The target was a helicase associated domain protein from Streptomyces, with the sequence: RLSKLGVQCDQAPPPAPAAARAAKAQAAFQRGLAALTQWVEKEGDRLVPRGAVVEVEVEVDGETEPAPVRLGVWMSNTKSRRDRLTAEQLDALRHLGMEWA

The starting binder was a nanobody (VHH) of 120 residues, with the sequence: EVQLVESGGGVVQPGGSLRLSCAASGFTVSKSTMSWVRQAPGKGPEWVSSISGGEGIILYADSVKGRFTISRDNSKNTLYLQMNSLRPEDTALYYCAKEQITRLGVDIYSSQGTLVTVSS

Co-folded model of the target and the binder:
């Protein structure tokens, strides 16, 4: 029996997948921030209810579509993790009126 | 078909500047959240900067704020990273990335990277 399972796992993973994973968390923050911006511009209310949902325009399969963002859930999670946010992320939230940032 | 083609990497002295370009096809840059990510030798990937689709909300990593500027040019469908006051610690493979939303979920498509070396 001849094995074809040489040492292919010795190759470093291509940089593109690692970069993709690192970008994913930040892109999710950017999407939440966009939804919060729309909320503040439309509602003027600094308090975001837990059930708040905002539709943002996104490109889905090459077409621009409204897509829901569960802003209330996102805000709750972001607030509970505020100690993990960068100074830049906190400044962006404060600019939008989030006093807990 | 989504494609991201990077250019502008190279070798510069500390204190120098470079501008990275990421030419996009198969989608509209101004409608997507676009990011720059870097990976220094022997380290994990580090997010550098992002610009949101639509309104263009910009964020930077603390390590580059004040020195790097992300921008986009809709007429060229291209993302840029202007890097000023470069330091040896900025040496890395730099990638551009787009948020990809499909009916199956959200993922990230990224380029293959361009090397920036900051060295005397």
């Amino acid at each position: 029996r001849l094995s074809k399972l040489g040492v292919q796992c010795d190759q470093a993973p291509p940089p593109a997948p690692a970069a993709a994973r690192a970008a994913k968390a930040q892109a999710a923050f950017q999407r939440g921030l966009a939804a919060l911006t729309q909320w503040v511009e439309k509602e003027g209310d600094r308090l975001v209810p837990r059930g708040a949902v905002v539709e943002v325009e996104v490109e889905v399969d090459g077409e621009t579509e409204p897509a829901p963002v569960r802003l209330g859930v996102w805000m709750s999670n972001t607030k509970s993790r505020r100690d993990r946010l960068t100074a830049e992320q906190l400044d962006a939230l404060r600019h939008l009126g989030m006093e807990w940032a | 078909e989504v494609q991201l083609v990077e250019s502008g990497g190279g070798v510069v002295q500390p204190g120098g500047s470079l501008r990275l370009s990421c030419a996009a096809s198969g989608f509209t840059v101004s409608k997507s959240t676009m990011s720059w990510v870097r990976q220094a030798p022997g380290k994990g990937p580090e997010w550098v900067s992002s610009i949101s689709g639509g309104e263009g909300i910009i964020l930077y990593a603390d390590s580059v704020k004040g020195r790097f500027t992300i921008s986009r040019d809709n007429s060229k469908n291209t993302l840029y990273l202007q890097m000023n006051s470069l330091r040896p610690e900025d040496t890395a493979l730099y990638y551009c990335a787009k948020e990809q939303i499909t009916r199956l979920g959200v993922d990230i498509y990224s380029s293959q990277g361009t090397l920036v070396t900051v060295s005397s």

Residues were numbered sequentially along each chain, not by an antibody scheme. The site centred on a helical stretch of the target, from A18 to T37. Binder V37, P45, Y95 and I108 covered its alanine-rich beginning, while binder W47, T33, S50, I57 and L59 followed it from Q26 onward. Binder I101 lay against V58 and V60 of a target strand, and salt bridges joined binder E99 to target R31 and binder K65 to target E88. All structures and effects on binding were predicted computationally, not measured.

The first mutant, S to D at binder position 50, performed about as well as the starting design in silico and was not retained. The serine had packed against target Q30, and the aspartate kept that contact while adding a hydrogen bond. Binder S52 also came against Q30, and binder I101 formed a backbone hydrogen bond with target D61. The cost of partly burying a charge may have offset these gains.

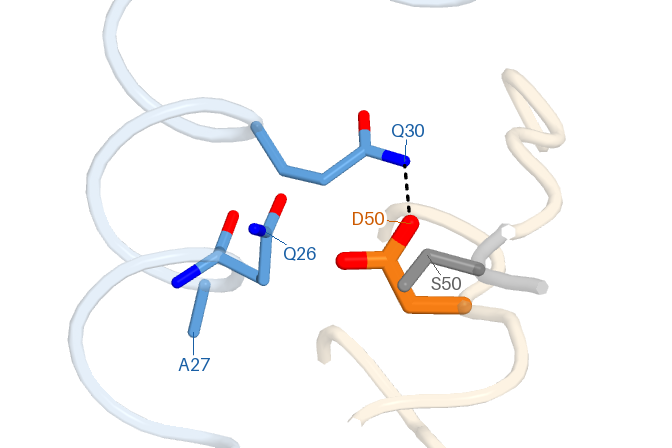
S to D at position 50, with the old side chain in gray, the new one in orange and target Q26, A27 and Q30 in blue. Each close-up shows one of several predicted models, with close polar atoms joined by dashes; the text goes by what most predictions agree on, which may be fewer bonds.

With T to V at position 102, the modelled interface deteriorated. The threonine had only grazed target V60 and D61, yet the mutant could not be placed reliably on the target. Valine is similar in shape but lacks the hydroxyl, and such marginal contacts did not explain why that mattered.

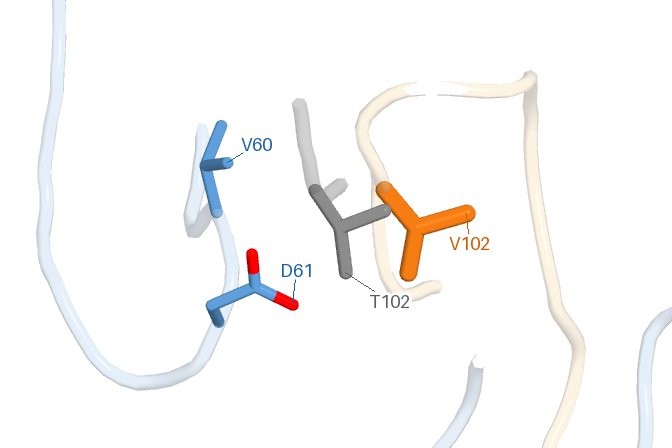
T to V at position 102, beside target V60 and D61.

S to A at position 32 outperformed the starting design in silico and became the current lead. Whereas the serine had scarcely reached target E59, the alanine packed against it. Removing a hydroxyl that needs water or a bonding partner may have let this position settle closer to the target strand.

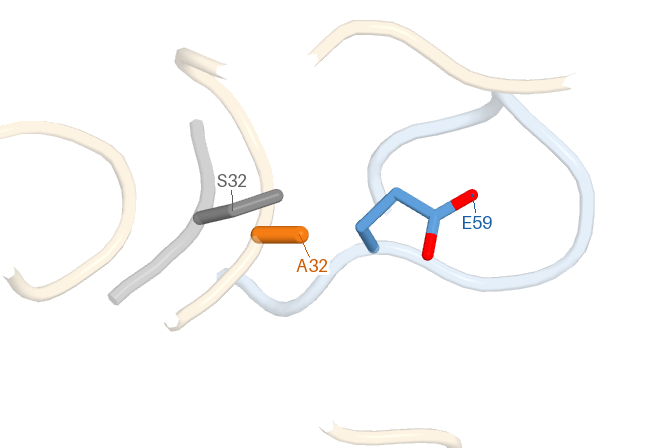
S to A at position 32, with target E59.

S to D at position 50 was then repeated on the lead carrying A32, and the modelled interface deteriorated sharply. The serine had rested on target Q30, but the aspartate mutant had no dependable binding mode. The same substitution had earlier been neutral, so tolerance of a charge here appeared to depend on the rest of the binder.

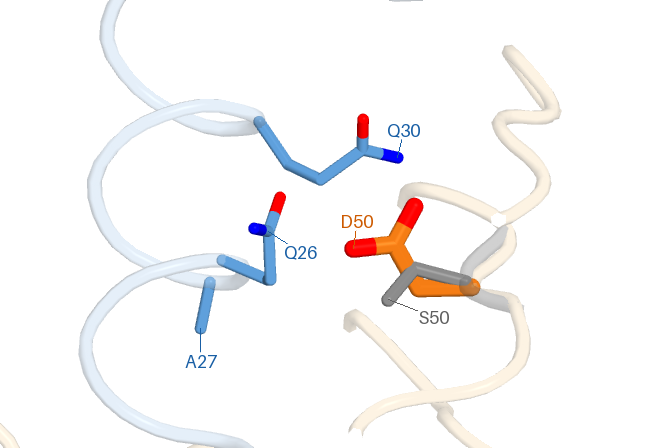
S to D at position 50, superimposed on the earlier design's pose, with target Q26, A27 and Q30.

The mutant with S to N at position 35 underperformed the current lead in silico. The serine had brushed target A23, and the asparagine made only faint contact with A23 and Q26. The binder shifted, its V37 left target A23, and its S50 traded packing on target Q30 for a hydrogen bond. The larger side chain probably disturbed the fit along the helix.

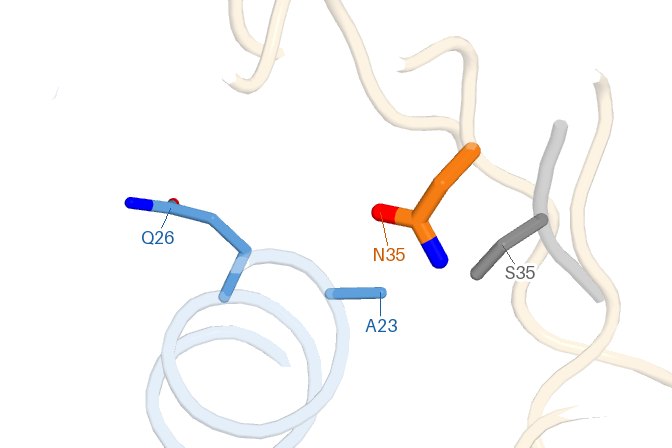
S to N at position 35, near target A23 and Q26.

Combining L to P at position 59 with K to V at position 98 caused a large deterioration of the modelled interface. Binder L59 had packed against target F29, Q30, L33 and E88, and binder K98 had formed a salt bridge with target E59. No reliable complex was predicted for the mutant. Proline can distort a strand and valine cannot pair with a carboxylate, so either substitution could have been responsible.

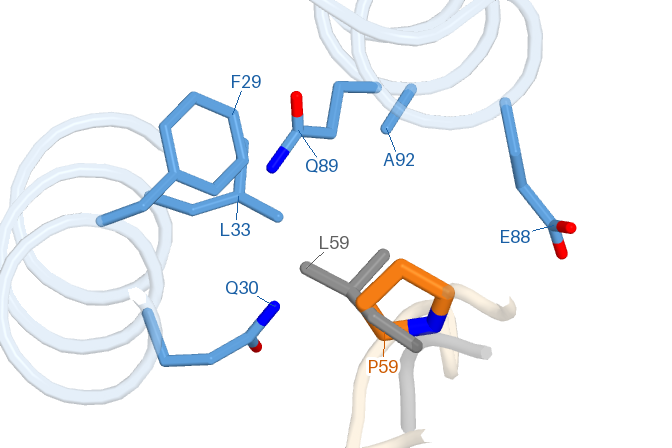
L to P at position 59, among target F29, Q30, L33 and E88.

L to Y at position 59, made alone, underperformed by a wide margin in silico. The leucine had fitted against the hydrophobic patch at target F29 and L33, whereas the tyrosine mutant's placement was uncertain. This suggested that the patch suited an aliphatic side chain better than a larger, rigid ring with a polar tip.

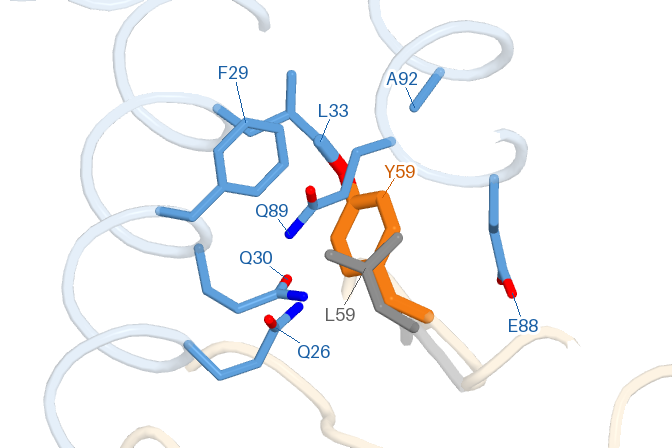
L to Y at position 59, with target Q26, F29, Q30, L33 and E88.

When E to Y at position 55 was paired with V to P at position 106, the modelled interface improved, and both substitutions entered the current lead. Binder E55 had sat near the like charge of target E41. The tyrosine instead hydrogen-bonded to E41 and packed against target A34, T37, Q38 and E41. The proline preserved the valine's backbone hydrogen bond to target K24 and added packing on target R31. Elsewhere, target Q30 gained a hydrogen bond from binder S50 and packing from binder S52, while binder K31 came away from target E59. Relief of repulsion and broader packing were both plausible causes, but the share of each substitution remained unresolved.

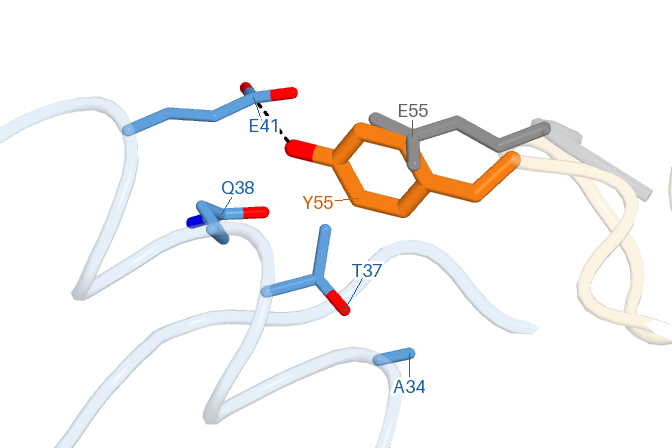
E to Y at position 55, alongside target A34, T37, Q38 and E41.

After I to D at position 101, the modelled interface deteriorated severely. The isoleucine had lain on target V58 and V60, and with aspartate the binder found no well-defined position. A short, charged side chain was presumably a poor partner for these valines, which offer nothing to replace the water around a carboxylate.

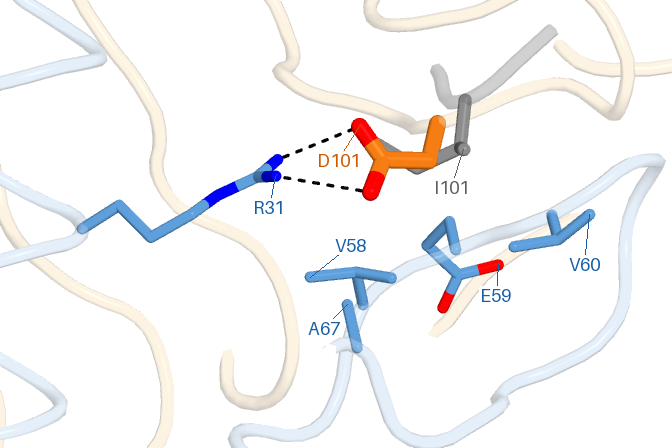
I to D at position 101, with target R31, V58, E59 and V60.

E to Y at position 99 greatly underperformed the current lead in silico. The glutamate had packed on target A27 and formed a salt bridge with target R31, while the tyrosine packed on A27, R31 and V58. Binder I57 gained packing on target T37, and binder I101 a backbone hydrogen bond with target E59, but binder S50 lost a hydrogen bond to target Q30. The added contacts apparently could not make up for the missing charge pair.

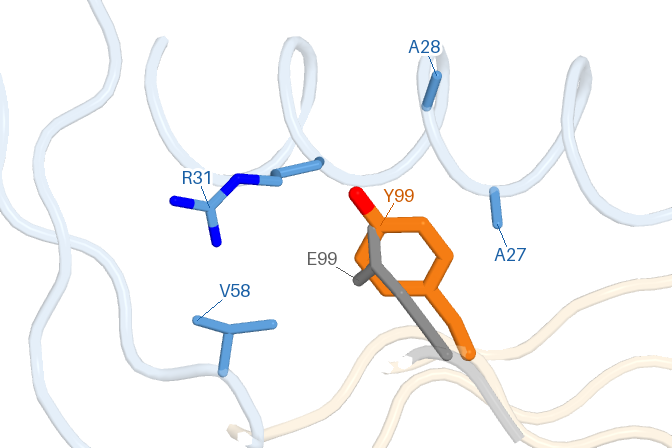
E to Y at position 99, facing target A27, A28, R31 and V58.

A mutant carrying S to E at position 50 and K to Y at position 98 underperformed heavily in silico. Binder S50 had packed against and hydrogen-bonded to target Q30, and binder K98 had paired with target E59. The mutant gave no trustworthy arrangement of the two chains. A longer, charged residue against the helix, loss of the salt bridge, or both might have accounted for this.

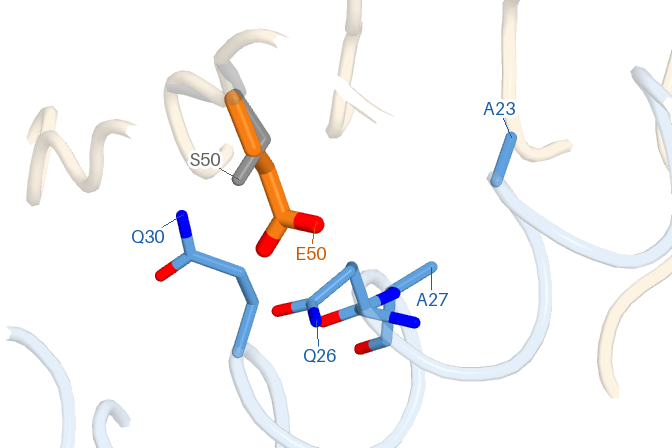
S to E at position 50, overlaid on the earlier design's pose, with target A23, Q26, A27 and Q30.

G to V at position 54 improved the modelled interface and was carried forward. The glycine had made no persistent contact, whereas the valine packed on target E57. The neighbouring binder Y55 gave up packing on target T37 and E41, gaining contact with V56 and a hydrogen bond to the backbone of E57. Binder K31 also returned to target E59. The benefit therefore seemed to come from closer engagement with the target strand as a whole.

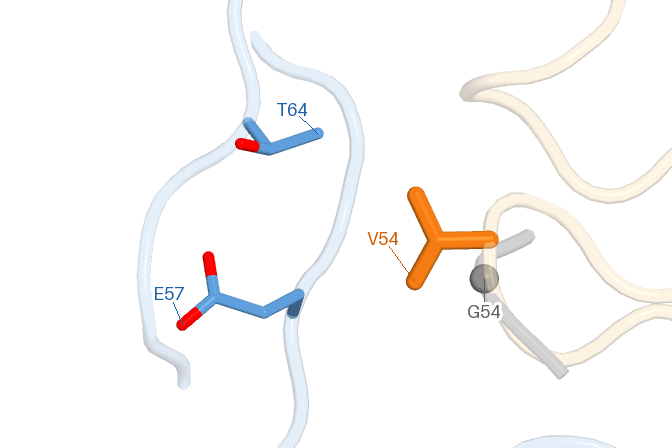
G to V at position 54, near target E57 and T64.

T to N at position 28 left the modelled interface essentially unchanged, and the current lead stood. The threonine had only skimmed target G62 and the asparagine made no consistent contact, as might be expected at the rim of the site.

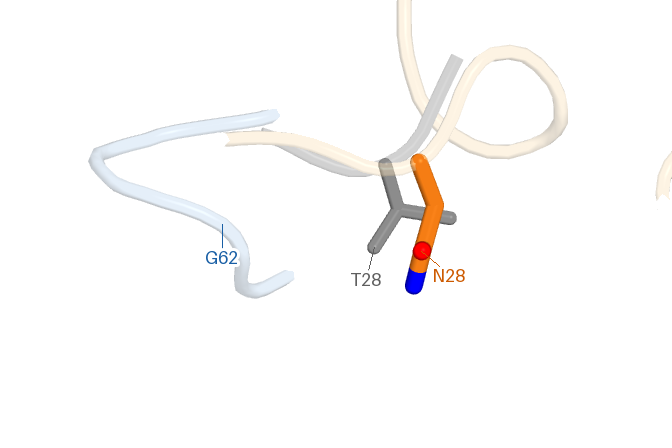
T to N at position 28, with target G62.

T to S at position 28 roughly matched the current lead in silico and was not adopted. Serine likewise lost the faint contact with target G62, which suggested that it contributed little.

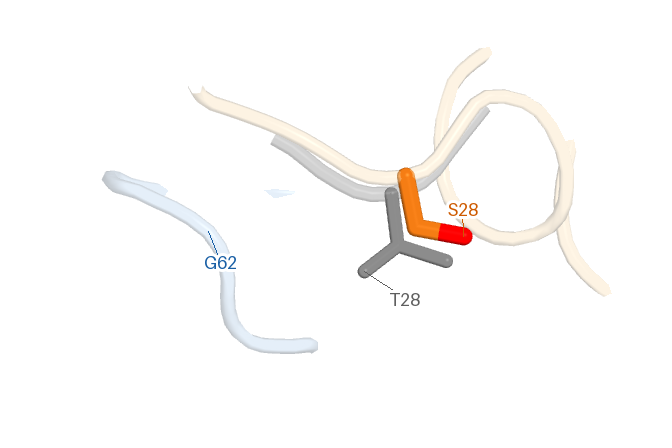
T to S at position 28, with target G62.

With L to E at position 59 and T to S at position 102 together, the modelled interface deteriorated greatly. Binder L59 had packed on target F29, Q30, L33 and E88, while binder T102 had no stable contact in this lead. The mutant's binding mode was uncertain. A carboxylate would probably be ill suited to a hydrophobic patch bordered by E88, but position 102 had already proved sensitive, so neither substitution could be singled out.

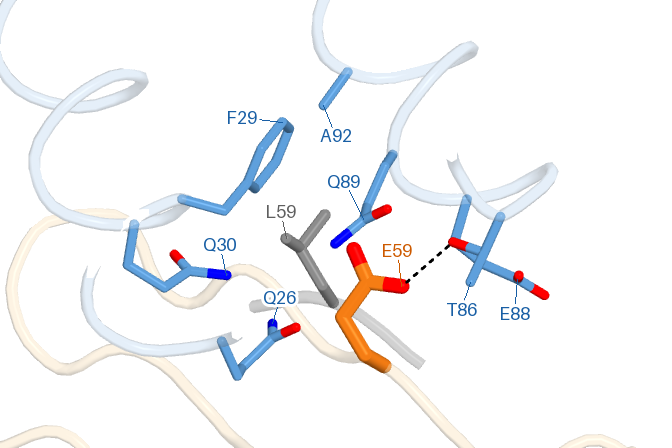
L to E at position 59, among target Q26, F29, Q30 and E88.

F to N at position 27 performed on a par with the current lead in silico and was not kept. The phenylalanine had lightly touched target E59 and G62, and the asparagine grazed only G62, while binder K31 gained packing on target E63. The aromatic ring thus seemed to add little to the interface.

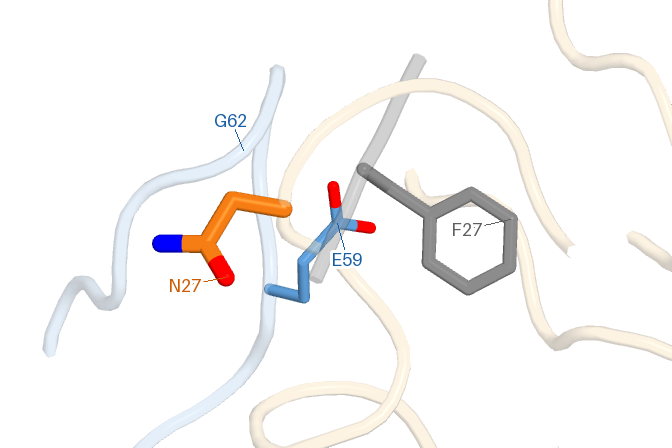
F to N at position 27, beside target E59 and G62.

The best design overall combined S to A at position 32, G to V at position 54, E to Y at position 55 and V to P at position 106. It far outperformed the starting nanobody in silico, although its interface was predicted with only moderate confidence.

Its sequence was: EVQLVESGGGVVQPGGSLRLSCAASGFTVSKATMSWVRQAPGKGPEWVSSISGVYGIILYADSVKGRFTISRDNSKNTLYLQMNSLRPEDTALYYCAKEQITRLGPDIYSSQGTLVTVSS

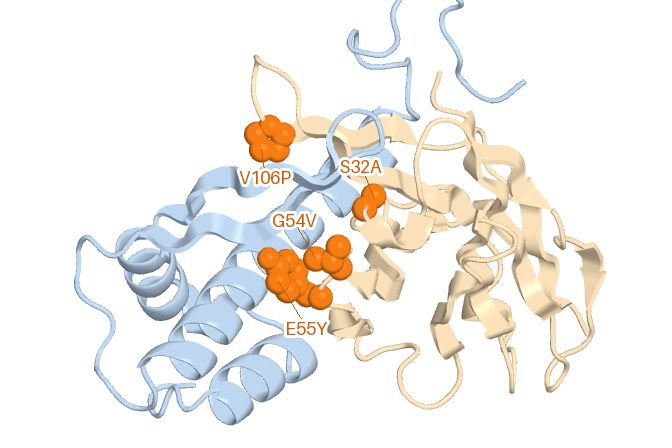
The whole final complex, with the target in pale blue, the binder in pale orange and the side chains that differ from the start as orange spheres.

Taken together, the predictions favored a binder that covered the target helix and reached onto the adjacent strand. They favored aliphatic side chains at binder positions 59 and 101, with leucine on target F29 and L33 and isoleucine on target V58 and V60, along with glutamate at position 99 opposite target R31. Small nonpolar residues, alanine at 32 and valine at 54, suited the strand at target E59 and E57. Tyrosine at 55 and proline at 106 were favored as a pair, and lysine at 98 seemed worth keeping opposite target E59, though it was never changed alone. Binder positions 27 and 28 tolerated substitution without gain. The predictions argued against acidic residues at 50 and 101, tyrosine at 59 or 99, asparagine at 35 and valine at 102.